The target is a cyclin-like domain-containing protein from flowering plants (Mesangiospermae), possibly a single domain of it: MKILGEALKLCQPINSNSISVHRPRFCTLLQLNKSAQELAAHIGEVVINKCFCTRRNPISISAADIYLACQLEDKRKTQAEICKVTGLTEVTLCKVYKELQQCPP

The starting binder is a 113-residue nanobody: EVQLVESGGGVVQPGGSLRLSCVASRIDFSSFIRAWYRQTPGNQRDWLATIYKSGGAIYADSVKGRFTVSRDNAKNTVYLQMNSLRPEDTALYYCRDIASDYWGQGTLVTVSS

Computed backbone of the complex, before any changes:
Amino acid sequence: MKILGEALKLCQPINSNSISVHRPRFCTLLQLNKSAQELAAHIGEVVINKCFCTRRNPISISAADIYLACQLEDKRKTQAEICKVTGLTEVTLCKVYKELQQCPP
Amino acid sequence: EVQLVESGGGVVQPGGSLRLSCVASRIDFSSFIRAWYRQTPGNQRDWLATIYKSGGAIYADSVKGRFTVSRDNAKNTVYLQMNSLRPEDTALYYCRDIASDYWGQGTLVTVSS
Repeated sequence: MKILGEALKLCQPINSNSISVHRPRFCTLLQLNKSAQELAAHIGEVVINKCFCTRRNPISISAADIYLACQLEDKRKTQAEICKVTGLTEVTLCKVYKELQQCPP
Repeated sequence: EVQLVESGGGVVQPGGSLRLSCVASRIDFSSFIRAWYRQTPGNQRDWLATIYKSGGAIYADSVKGRFTVSRDNAKNTVYLQMNSLRPEDTALYYCRDIASDYWGQGTLVTVSS
């Protein structure tokens, strides 16, 4: 039962609202257009719906979603730029981004 | 070295359908996120769709409802099913592996009456 309780706790990134609150602000500060912002929002939905719950806080997830959206739309934002806006370390962003790419079935 | 090879392009009439394939040359190539793009002359490449290894997919608004991306992980292949094609879908279509930033050579799709 201890493992189940921890798994339920880990699966509580019910912070989807928190993710959606942070993402528009970060996108504005990064000067991203509507297309990139919408793509980042959709990535966040896929992560929540198709991936095992992550232990990461909503700021980290939002930052990784934005970074992936930028890579997809070739907007040439560096991890450093995203970290400056979000307050994350580059190490943290890199780890969350890699986890995002490896969503388990 | 990994190569991505797109195939399935051709000439099709408006309203028609076409299925593109993107095969990675190495089985051990870890491709968790693959994406489709297209490019018309003189323009930047436009992102169309992305698929995760898990099967989750995201689409650009311009193709949502008409295009479907899928994958066969055993064959290391990603597909783009294109339905209800329009003349503005005429372009060179590229497959991209996001992690490695490798691109294929492209496959041409022409939609004309």

The site on the target is mostly helical, taking in L39, H42, I43, V46 and V47, then L68 and Q71 to E73, then Y97 and L100 to Q102. Loops add D74, R76 and the C-terminal tail, C103 to P105. Residues are numbered sequentially along each chain, without an antibody numbering scheme.

Every structure and binding outcome here is predicted, and none comes from a measurement. Each variant is built on the best design so far, the incumbent, and compared with it. The first incumbent is the starting nanobody, which cannot be placed on the target with confidence.

With R96->G in the binder's CDR3, predicted binding deteriorates versus the incumbent. The mutation trades a long, positively charged side chain for none at all. Neither design has a dependable pose, so the loss cannot be traced to a contact. R96 stays.

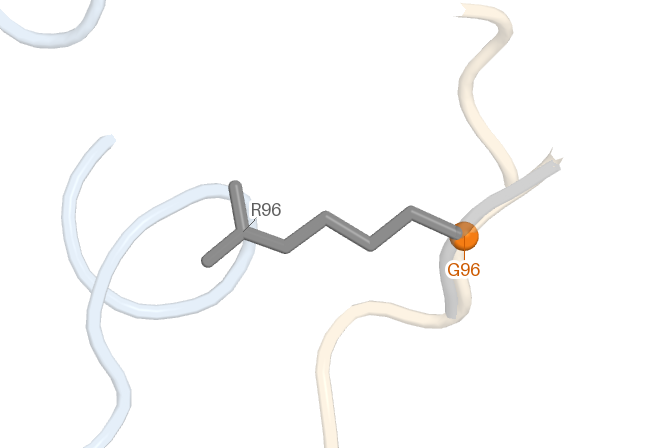
R96->G, with no target residue near enough to draw; in the close-ups the old side chain is gray, the new one orange and target residues blue. Here and below, any dashes link polar atoms that lie close in one sampled model; only those that persist from model to model count as bonds in the text.

For the I33->L variant, in CDR1, the predicted verdict is an equivalent binder. Leucine keeps the size and hydrophobicity of isoleucine but moves the branch one carbon outward. The model now finds a pose, with L33 against target L68 and Q101, but that brings no overall advantage, and I33 is kept.

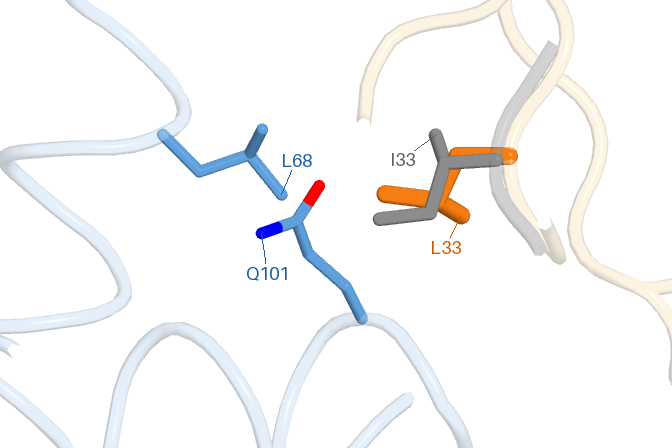
I33->L, with target L68 and Q101.

Y59->N, in CDR2, draws a computed call of no difference. A small polar amide replaces an aromatic ring, and the binder's placement is uncertain both before and after, so we learn little about this position. The incumbent stands.

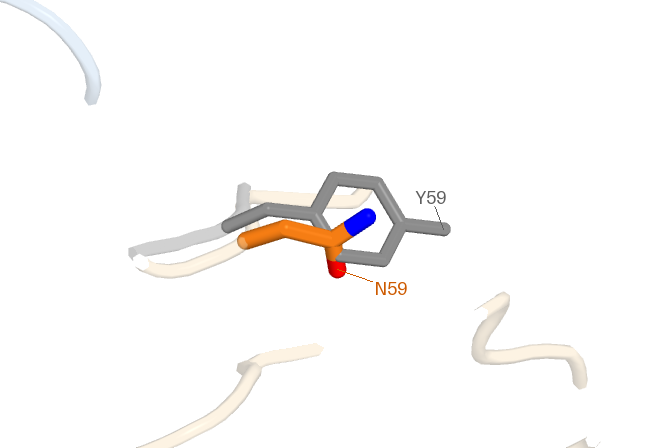
Y59->N, with no target residue close enough to be drawn.

The predicted effect of S54->Y and A57->R in CDR2, together with R96->S in CDR3, is a reduction in binding. CDR2 gains bulk and a positive charge while CDR3 loses both, and no reliable pose emerges. Both variants that remove R96 have now fared worse, though here the other mutations could equally be responsible. None is kept.

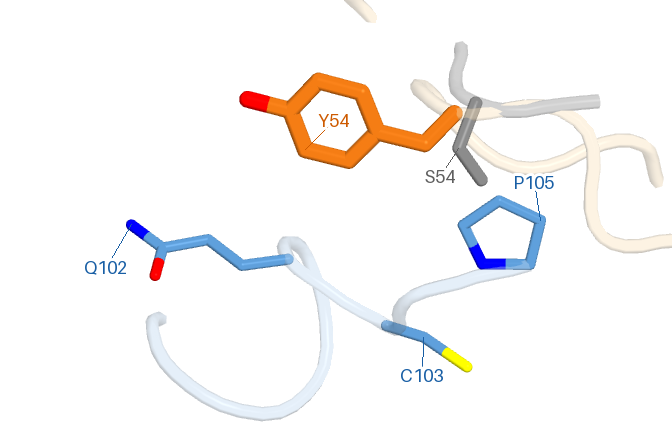
S54->Y, with target Q102, C103 and P105.

With F32->S and A35->M in CDR1 and G56->Q in CDR2, modelled binding falls below the incumbent's. An aromatic ring is removed, and two very small residues become long ones. The pose remains unresolved, leaving no contacts to explain the result or apportion it among the mutations. All are dropped.

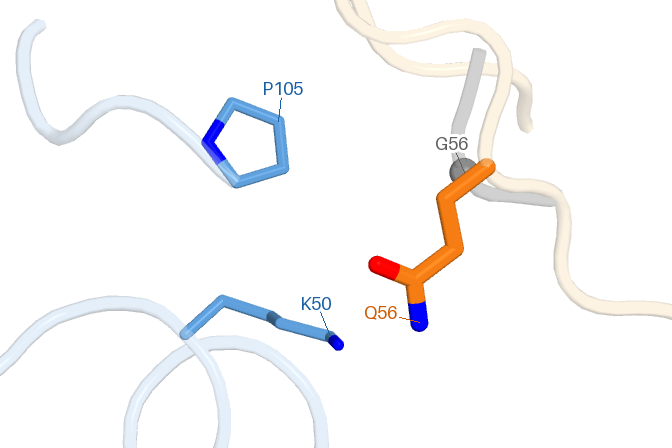
G56->Q, with target K50 and P105.

For the I33->R variant, the predicted verdict is an impaired binder. Unlike leucine, arginine puts a flexible, charged side chain in place of a compact hydrophobic one. Position 33 may prefer to be nonpolar, but without a trustworthy pose that is only an inference. I33 stays.

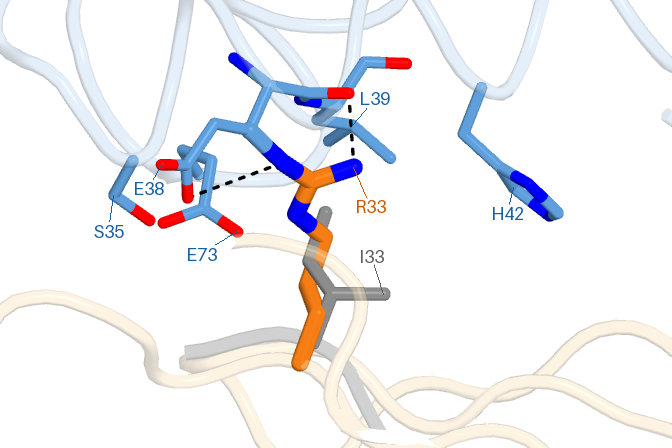
I33->R, with target S35, E38, L39, H42 and E73.

T50->I, in CDR2, draws a computed call of better. The binder now takes a confident pose, with I50 resting against target L72. Threonine and isoleucine both branch at the beta carbon, but isoleucine has an ethyl group where threonine has a hydroxyl. That probably lets it cover the leucine without the cost of burying a polar group. This variant becomes the incumbent.

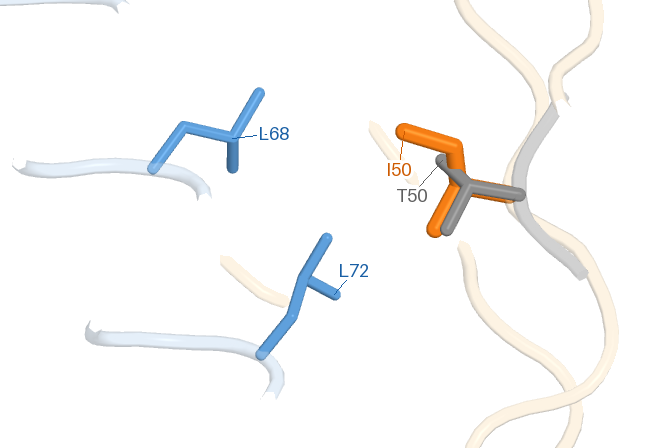
T50->I, with target L68 and L72.

The predicted effect of S54->G in CDR2, together with I98->V and D101->G in CDR3, is a large improvement. S54 only grazed target C103 and P104, whereas G54 forms a backbone-to-backbone hydrogen bond with target Q101. Its neighbours join in, with binder K53 bonding to the main chain of Q101 and G56 to that of C103, while binder Y52 gains contact with target L68. CDR2 now lies along the end of the target's last helix and its tail.

In CDR3, I98 touched target L72. The smaller V98 meets both Q71 and L72, and its backbone hydrogen-bonds to target R76. There are losses too: binder D101 had a salt bridge with target K75, whereas G101 merely brushes R76, and framework W47 gives up its hydrogen bond and packing with target E73. Smaller side chains may let the main chains approach closely enough to repay those losses, but no single mutation can take the credit. All three pass into the new incumbent.

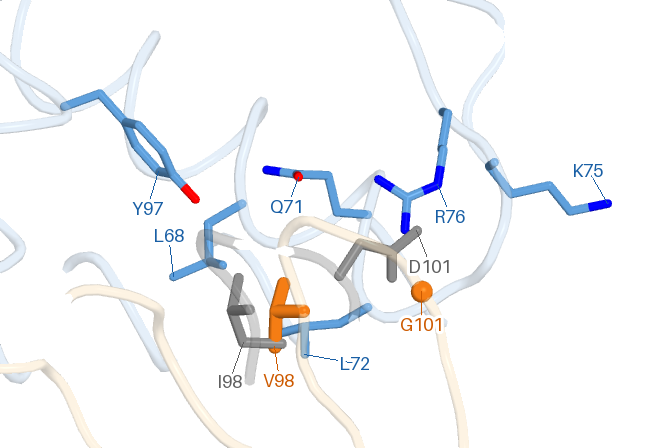
I98->V and D101->G, with target L68, Q71, L72, K75, R76 and Y97.

With A99->N in CDR3, predicted binding deteriorates sharply. A99 lay lightly against target Q71 and R76, while N99 makes equally faint contact with Y97 and Q101. Over in CDR2, G54 loses its backbone bond to target Q101. The larger, polar side chain seems to disturb the fit without finding a hydrogen-bonding partner of its own. A99 is retained.

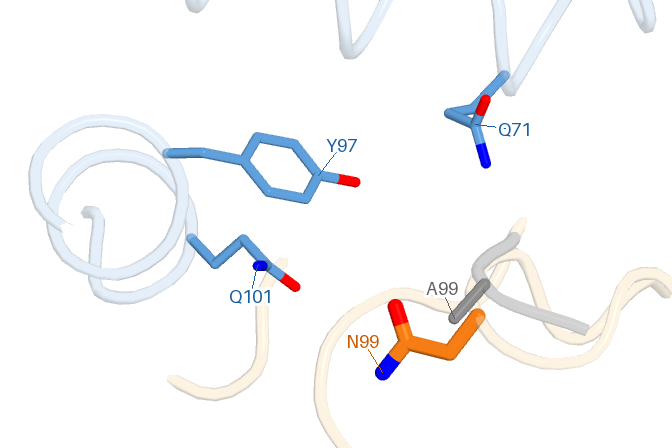
A99->N, with target Q71, Y97 and Q101.

For I33->L, now made on the current incumbent, the predicted verdict is a badly impaired binder. I33 nestles against target L68, Y97 and Q101, and L33 keeps L68 and Q101 but loses Y97. The pose shifts. Binder F32 picks up target Q102, but Y52 leaves L68, and both K53 and G54 lose their backbone bonds to Q101.

The same mutation was neutral in the starting design, which had no settled fit to spoil. Once the surfaces are closely matched, even moving a branch point appears to matter, so an early neutral result need not hold later. I33 stays.

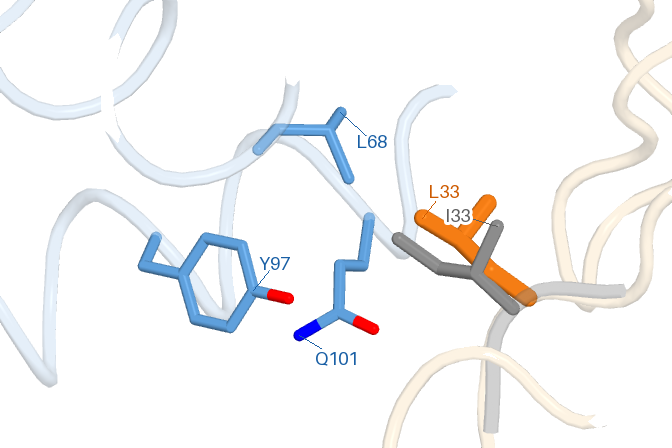
I33->L, with target L68, Y97 and Q101.

G54->V, in CDR2, draws a computed call of far worse. Valine makes side-chain contact with target C103, but glycine's backbone bond to Q101 disappears, as does that of K53. As the pose moves, binder Y52 loses target L68 and C103. Binder W47 regains its hydrogen bond to target E73, while binder D61 comes near target E38, pairing two negative charges. A branched side chain probably keeps the loop from approaching the target's main chain as glycine does. G54 is kept.

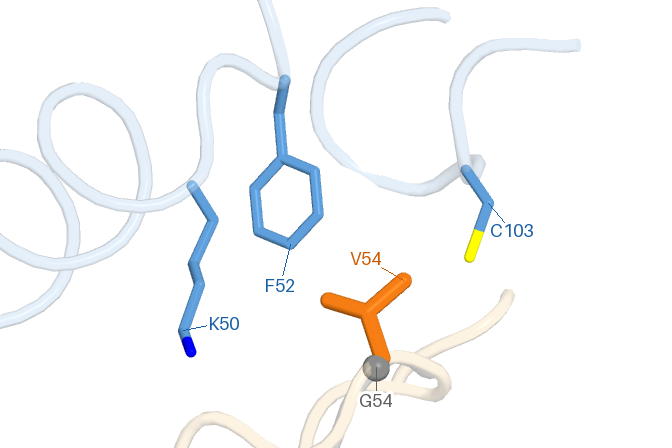
G54->V, with target K50, F52 and C103.

The predicted effect of I33->V in CDR1, together with K53->L and G55->D in CDR2, is a large reduction in binding. In the incumbent, I33 contacts target L68, Y97 and Q101, K53 lies against Q101 and bonds to its backbone, and G55 bonds to the backbone of C103. The variant shortens the first, makes the second branched and nonpolar, and puts a charge on the third. It can no longer be placed reliably. Any of these changes could be the cause, and none is carried forward.

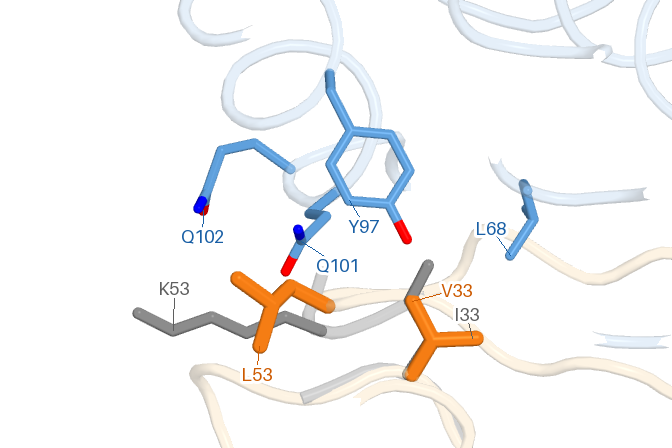
K53->L and I33->V, with target L68, Y97, Q101 and Q102.

With G54->S, which restores the starting residue, modelled binding drops far below the incumbent's. Serine only skims target K50 and C103 to P105, and the backbone bonds from positions 53 and 54 to Q101 are gone. In the shifted pose, binder Y52 trades target L68 and Q101 for V46, and binder D61 again approaches target E38.

This reversion isolates one mutation from the earlier trio and shows that the incumbent depends on G54. Since small, polar serine and hydrophobic valine both do badly, the likely requirement is having no side chain at all, whether for space or for the backbone angles glycine allows. G54 remains.

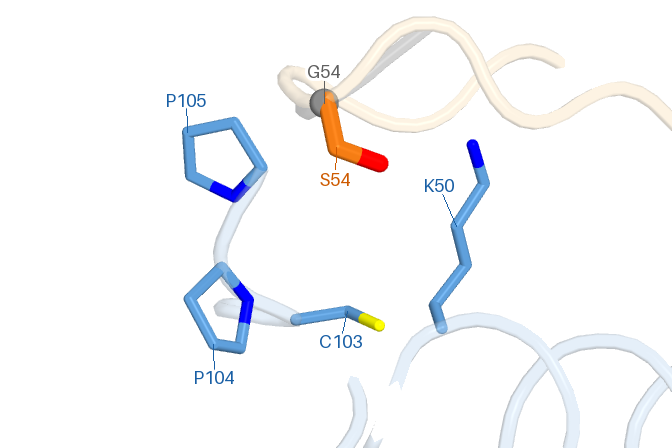
G54->S, with target K50, C103, P104 and P105.

For the G55->P variant, in CDR2, the predicted verdict is a much weaker binder. G55 makes a main-chain hydrogen bond with target C103, and with proline the model loses confidence in the whole pose. Proline has no amide hydrogen to donate and tightly restricts the backbone, either of which could spoil this turn. Both variants that replace G55 lose the pose, though only this one tests the position alone. G55 stays.

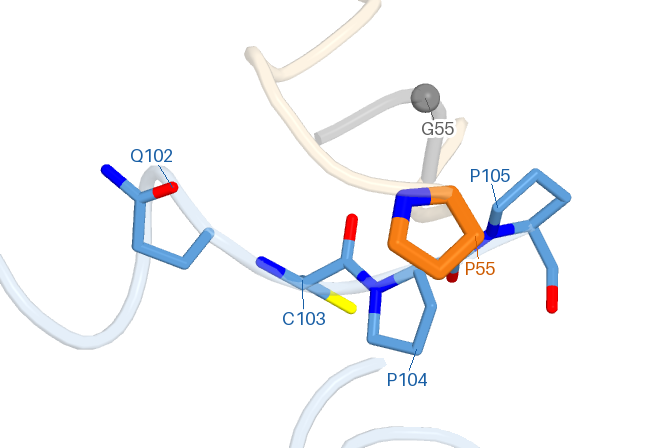
G55->P, with target Q102, C103, P104 and P105.

V98->S, in CDR3, draws a computed call of no difference. Valine's packing against target Q71 and L72 and its backbone bond to R76 give way to light contacts with L68, Q71, L72 and Y97. Meanwhile binder A35 meets target L72, and framework Y37 lies against target E73 and hydrogen-bonds to it. These gains plausibly offset the losses. With no net benefit, V98 is kept.

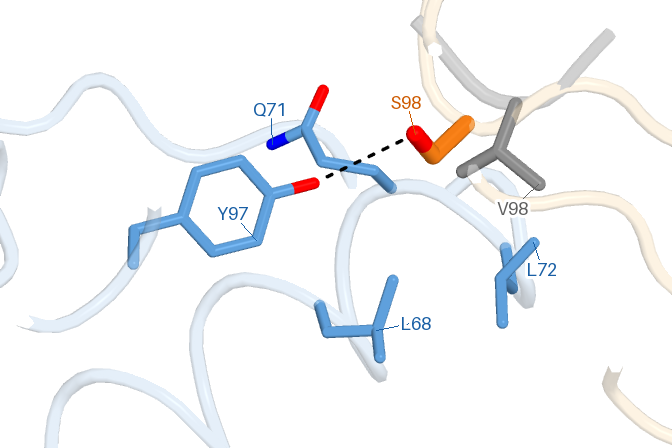
V98->S, with target L68, Q71, L72 and Y97.

The predicted effect of Y52->L, in CDR2, is a large improvement. Tyrosine spread across target L68, L100, Q101 and C103, whereas leucine packs only against L100. The shorter contact list does not itself explain the gain. One possibility is that a compact aliphatic side chain suits this hydrophobic patch better than a broad ring with a hydroxyl, letting the loop sit more comfortably. The variant becomes the incumbent.

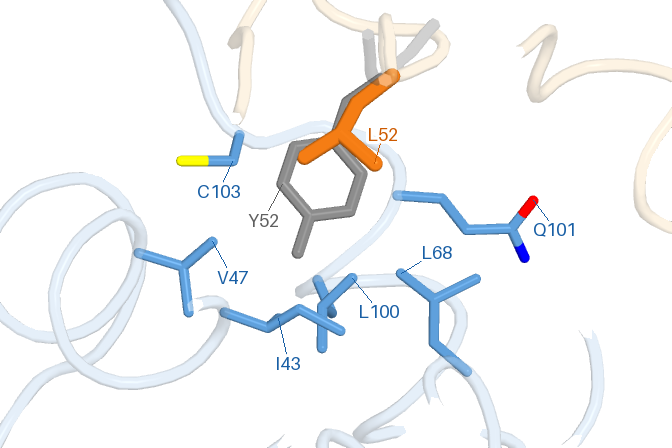
Y52->L, with target I43, V47, L68, L100, Q101 and C103.

That design is the best overall. It carries T50->I, Y52->L, S54->G, I98->V and D101->G, has a confidently modelled interface, and is predicted to bind far better than the start: EVQLVESGGGVVQPGGSLRLSCVASRIDFSSFIRAWYRQTPGNQRDWLAIILKGGGAIYADSVKGRFTVSRDNAKNTVYLQMNSLRPEDTALYYCRDVASGYWGQGTLVTVSS

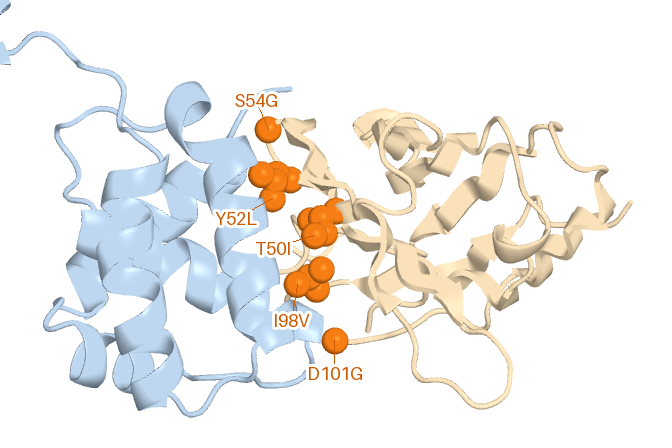
The whole final complex, with the target pale blue, the binder pale orange and side chains that differ from the start as orange spheres.

On this target, the predictions favor aliphatic side chains facing the helical leucines: binder I33 against L68 and Q101, I50 against L72, and L52 against L100. Binder W47 extends the packing to target L39 and H42, and I58 to H42, I43 and V46, though neither was mutated. Beside this patch, they favor a glycine-rich CDR2 turn, with K53 and G54 bonding to the main chain of target Q101, and G56 to that of C103.

At the polar edge, binder R96 forms a salt bridge with target D74 and a hydrogen bond to the backbone of Q71, despite the like charge of R76 nearby. The backbones of binder V98 and A99 bond to R76, while Y37 bonds to the main chain of target L72, and the backbone of Y59 to target H42. Position 98 accepts valine or serine, and position 99 prefers alanine to asparagine.

The predictions argue against side chains at binder position 54, proline at 55, leucine or arginine at 33, and removing R96. Above all, they disfavor changes, even conservative ones, that pull CDR2 away from the target's backbone at Q101 and C103.